# Fitting a nanobody to a peptidase M48 domain protein

The target is a peptidase M48 domain-containing protein from Bdellovibrionota: MNYLFTLILILSTSSSLASFKNFDYKSNRTTKYPVISKRVFQRTVEKMGEEFSYLADSFNEKLLTYASWIDPTYDQALARRWDSAQVLVYRGMAHRRELNRDALALVVCHELGHLYAGHPLKNENDFIAAEGQADYFATKHCIRKALAIFDKKNIEERAIEASKAVGEFLANNWGHKHPRIDTPDESVVEATNLSYPTPQCRFDTYMAGLKGELRPRCWYVEN

The starting binder is a 123-residue nanobody (VHH): AVQLQASGGGFVQPGGSLRLSCAASGFILMLYSVGWFRQAPGKEREFVSAISVDGGSTYYADSVKGRFTISRDNSKNTVYLQMNSLRAEDTATYYCAAIMGDDATNERYMDYWGQGTQVTVSS

The site on the target combines helices and loops. The helices supply hydrophobic and aromatic side chains, including Y54, L55, F59, Y116, Y136 and F137, along with K140 and H141. The loops add A117, H119, F127, G212 and L214, plus the charged R215 and E222.

Every structure and outcome here is computed rather than measured, with binding judged from predicted complexes. Each design is made from the best one so far, the incumbent. Substitutions are always in the binder, and numbering runs sequentially along each chain, with no antibody scheme.

## 1. L31I and R108F

L31I moves a side-chain branch closer to the backbone in CDR1, while R108F trades a positive charge in CDR3 for an aromatic ring. The starting nanobody has no reliable placement on the target, so none of its residues has known contacts.

This variant is predicted to be a weaker binder than the incumbent. Its placement is also uncertain, leaving no contacts to explain the loss.

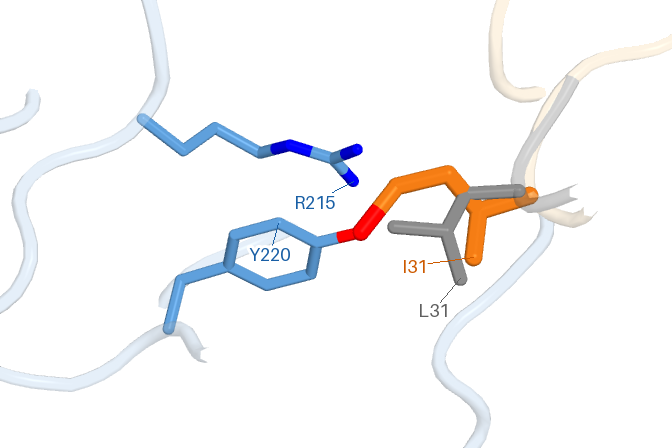
L31I near target R215 and Y220, with the old binder laid onto the new pose, the old side chain gray, the new one orange and target residues blue. In every panel, a dashed line is a polar contact in that particular model; some don't hold up in repeat predictions, and the text doesn't count them.

## 2. I99T and D102E

Both substitutions lie in CDR3. I99T puts a hydroxyl at a hydrophobic position, and D102E lengthens an acidic side chain by one carbon.

Modelled association with the target is disfavored relative to the incumbent. No dependable complex emerges, and either change could be responsible.

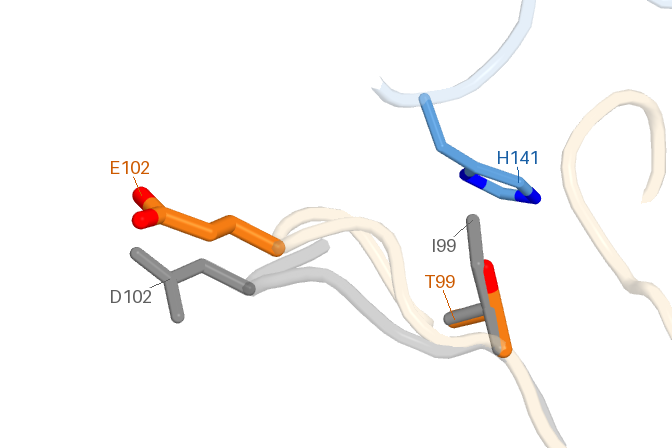
I99T and D102E with target H141, the old binder overlaid on the new pose.

## 3. R108A and D111G

This design strips opposite charges from CDR3, leaving a methyl group at 108 and a flexible glycine at 111.

Predicted binding moves downward from the incumbent. Neither replacement can form a salt bridge, but without a trustworthy pose that is only a possible cause.

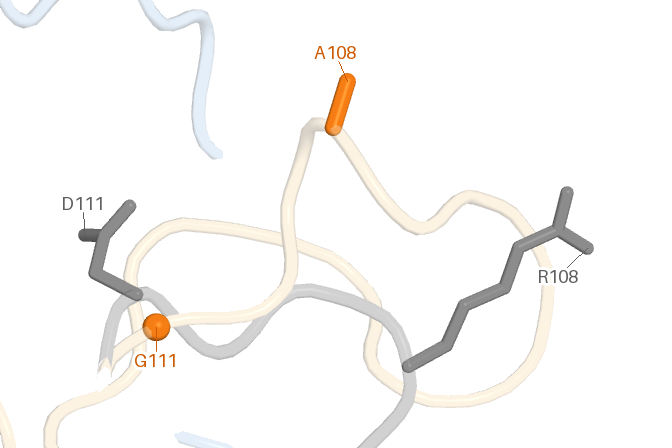
R108A and D111G, with the old binder laid onto the new pose and no target residue close enough to draw.

## 4. G101R and Y112R

Two arginines enter CDR3, one replacing a glycine and the other an aromatic tyrosine.

Carrying them, the binder is expected to interact more weakly than the incumbent does. Its position remains unresolved, so the effects of added charge, added bulk and the lost ring cannot be separated.

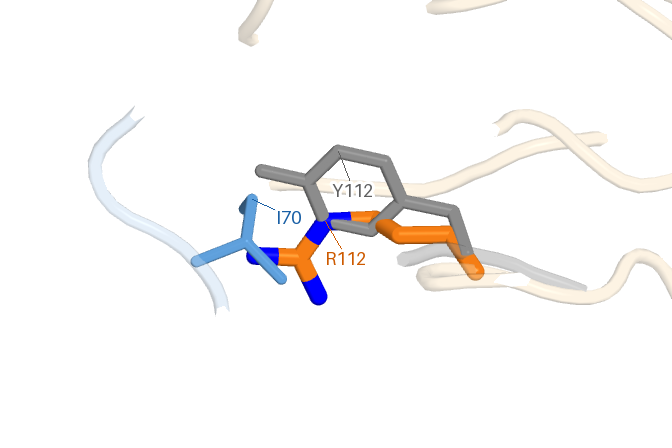
Y112R beside target I70, with the old binder superimposed on the new pose.

## 5. L31N and D102W

L31N makes a hydrophobic CDR1 position polar, and D102W exchanges a small CDR3 acid for a large indole.

Following these substitutions, computed binding is reduced. The nanobody still lacks a convincing pose from which to read a reason.

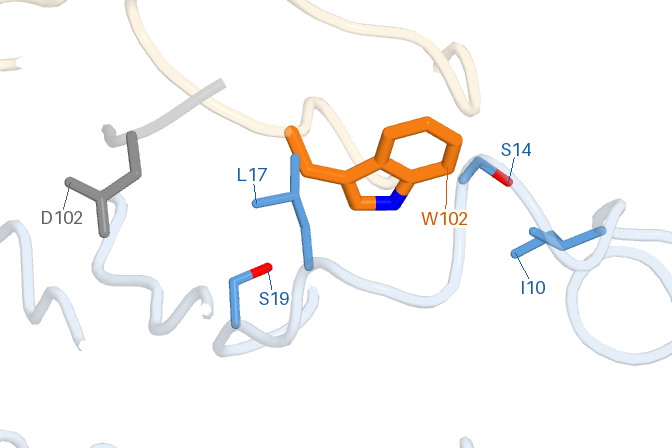
D102W with target I10, S14, L17 and S19, the old binder laid onto the new pose.

## 6. G101D and Y109T

Within CDR3, G101D adds a negative charge and Y109T replaces a broad ring with a short, branched side chain.

With the incumbent as the baseline, the pair lowers predicted affinity. The geometry is too uncertain to say why.

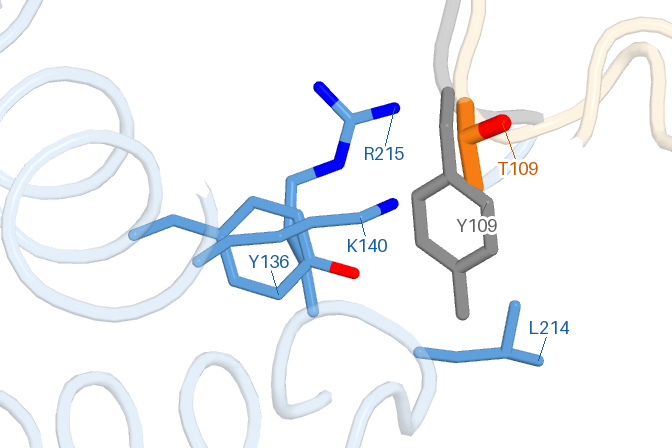
Y109T with target Y136, K140, L214 and R215, the old binder overlaid on the new pose.

## 7. M30E and Y32L

In CDR1, M30E swaps a flexible hydrophobic side chain for an acid, while Y32L removes a ring and its hydroxyl.

The result is modelled as a weaker binder than the incumbent, again with no well-defined interface to interpret.

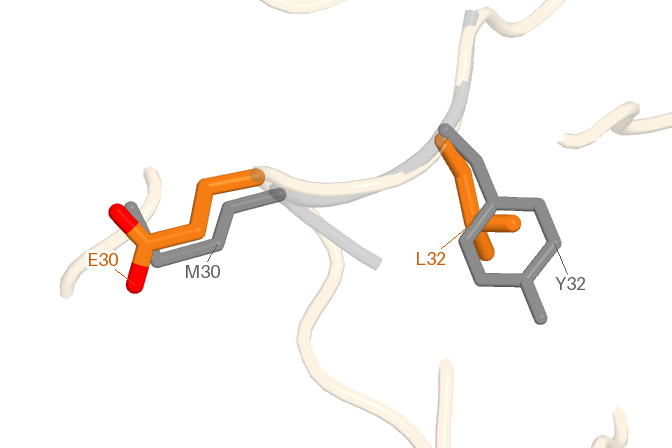
M30E and Y32L, with the old binder superimposed on the new pose and no target residue within drawing range.

## 8. L31T and D102Y

L31T makes the CDR1 position smaller and more polar. D102Y replaces the CDR3 carboxylate with a neutral phenol.

For this binder, predicted association is less favorable than for the incumbent. Its contacts cannot be assigned, and the starting sequence stays in place.

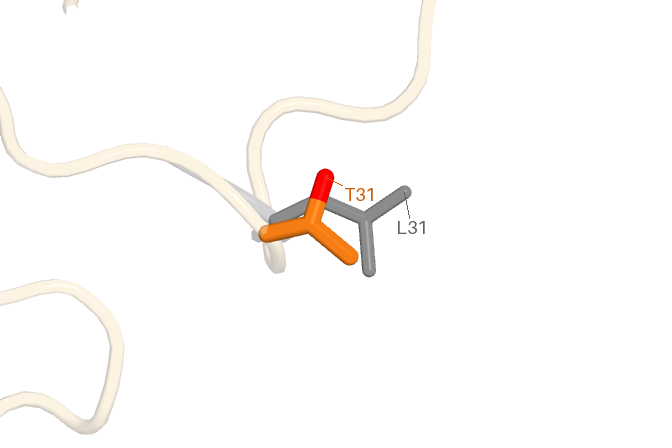
L31T, with the old binder laid onto the new pose and no target residue near enough to show.

## 9. L31V and G101A

L31V shortens the CDR1 side chain while keeping it hydrophobic, and G101A adds a methyl group in CDR3. Neither old residue has established partners.

Per the model, binding moves upward, and this design becomes the incumbent with both substitutions carried forward.

The nanobody now has a defined pose. Its V31 rests against target F137 and H141, and A101 meets target L214. Alanine plausibly offers the leucine a small nonpolar surface while restricting the loop's flexibility, although the paired change does not isolate that effect.

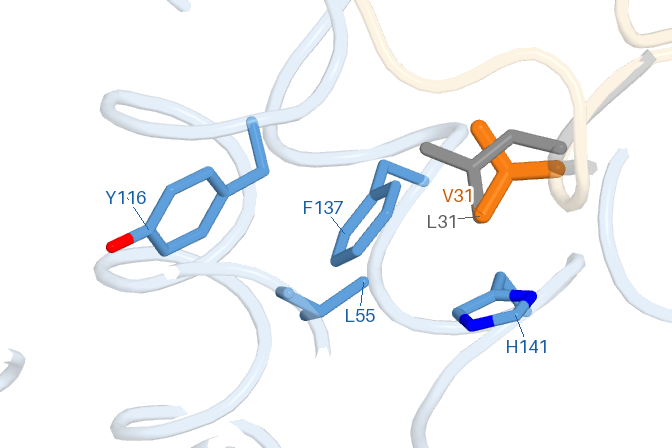
L31V among target L55, Y116, F137 and H141.

## 10. V31L and V53W

V31L restores leucine where valine contacts target F137 and H141. In CDR2, V53W puts tryptophan in place of a valine that only grazes target K140.

Carrying both, the binder forms a far stronger predicted interaction than the incumbent and takes its place, with A101 retained.

L31 keeps the contacts with F137 and H141, and its backbone now hydrogen-bonds to H141. Binder W53 lies against the same histidine, and the unchanged M100 in CDR3 gains contact with it too. The likely benefit is that all three CDRs now close around H141, though neither substitution can take sole credit.

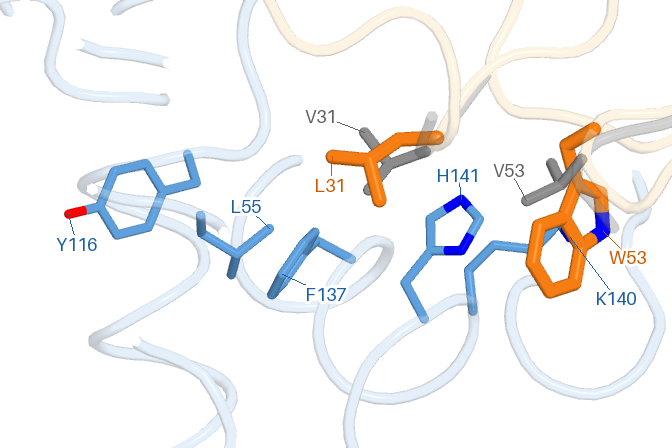
V31L and V53W with target L55, Y116, F137, K140 and H141.

## 11. L31T and D111E

L31T replaces the CDR1 leucine that sits against target F137 and H141 and bonds to the latter through its backbone. D111E extends the CDR3 aspartate that forms a salt bridge with target R215.

Following these changes, predicted binding is sharply reduced, and design 10 remains the incumbent.

The nanobody can no longer be placed reliably. Threonine may be too small and polar for the aromatic patch, or glutamate may keep the charge but spoil the salt bridge's geometry.

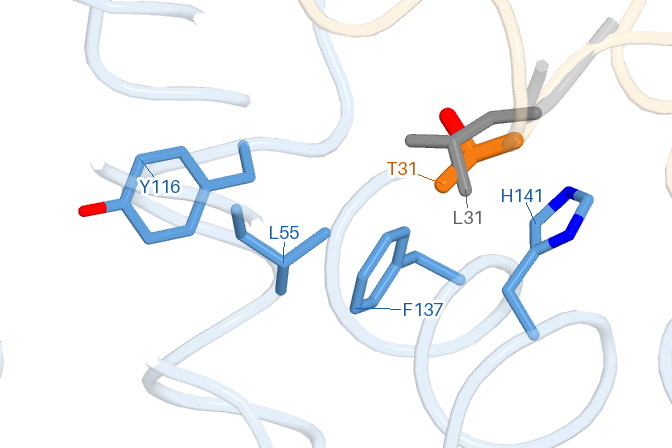
L31T alongside target L55, Y116, F137 and H141.

## 12. I28T and W53S

I28T alters a CDR1 isoleucine nestled against target L55, S58, F59 and Y116. W53S removes the CDR2 ring that lies on target H141.

Against the incumbent baseline, these substitutions lower computed affinity, and neither is kept.

T28 only brushes L55, S58 and F59 and loses Y116, while S53 makes scant contact with K140 and H141. Both smaller, polar side chains give up packing, which probably explains the decline.

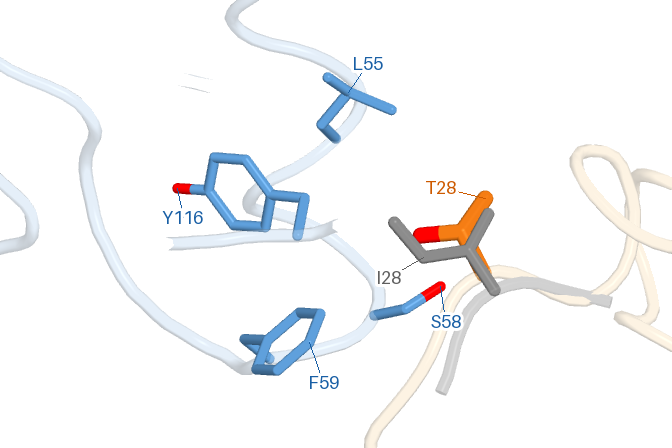
I28T with target L55, S58, F59 and Y116.

## 13. I28Y and A101H

I28Y puts a phenol where isoleucine meets target L55, S58, F59 and Y116. A101H puts an imidazole where alanine touches target L214.

This variant is predicted to be a far weaker binder than the incumbent, which stands.

No credible pose remains to supply new contacts. Crowding is a reasonable guess, since either ring may need more room than its position allows.

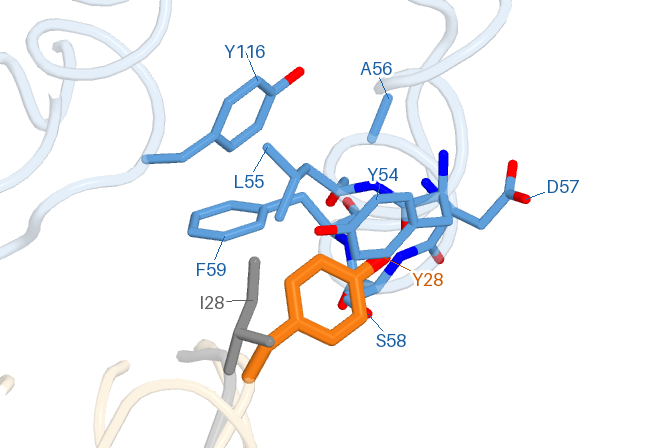
I28Y with target Y54, L55, A56, D57, S58, F59 and Y116, the variant laid onto the earlier design's pose.

## 14. L31V and W53Y

L31V shortens the leucine that contacts target F137 and H141. W53Y exchanges the indole on H141 for a smaller aromatic group.

Modelled association is strongly disfavored relative to the incumbent, so both substitutions are dropped.

V31 retains the packing and backbone hydrogen bond with H141 but loses F137, while Y53 lies against K140 and H141. Valine does reach F137 in design 9, so its fit seems to depend on its surroundings. These modest contact changes do not fully explain so large a drop.

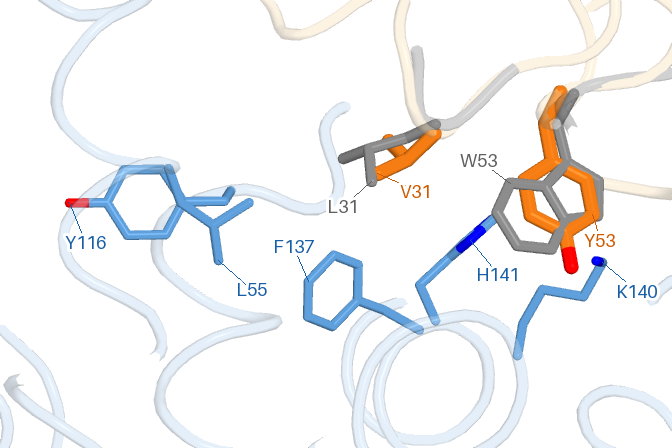
L31V and W53Y among target L55, Y116, F137, K140 and H141.

## The best design and what the target wants

Design 10 ranks highest, with far better predicted binding than the start, from which it differs only by V53W and G101A.

Its sequence is: AVQLQASGGGFVQPGGSLRLSCAASGFILMLYSVGWFRQAPGKEREFVSAISWDGGSTYYADSVKGRFTISRDNSKNTVYLQMNSLRAEDTATYYCAAIMADDATNERYMDYWGQGTQVTVSS

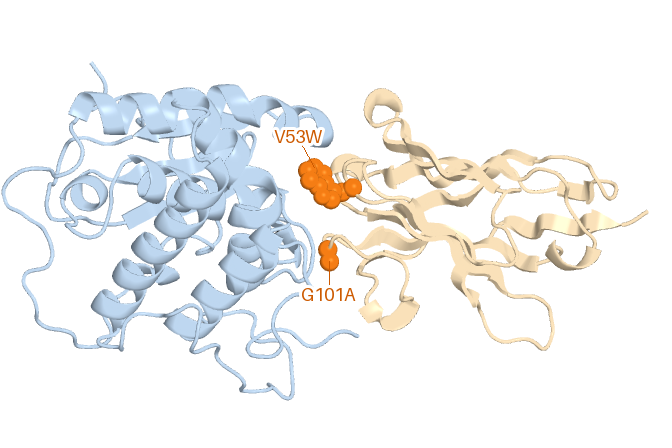
The whole final complex, with the target pale blue, the binder pale orange and the side chains that differ from the start, W53 and A101, as orange spheres.

The predictions favor a binder that surrounds target H141 with hydrophobic side chains: leucine at 31, tryptophan at 53 and methionine at 100, the last also reaching target A117, Y136 and F137. They also favor a medium-sized aliphatic residue, I28, against the target's L55 and F59 patch, and a small one, A101, against its L214.

Complementary charges accompany this packing in the confidently modelled interface. Binder D102 pairs with target K140, R108 with target E222, and D111 with target R215. Among the binder's tyrosines, Y32 hydrogen-bonds to the backbone of target A117, Y112 bonds to target H119, and Y109 covers target L214 and E222. Binder M30 and framework V2 add contacts with target Y54 and F127, respectively.

The predictions disfavor designs that put small polar residues at 28, 31 or 53, add bulk at 28 or beyond alanine at 101, or remove the CDR3 charges and tyrosines. Even the conservative pairing of V31 with Y53 fares poorly. Because every design changes two residues at once, these preferences are firmer for the combinations than for any single position.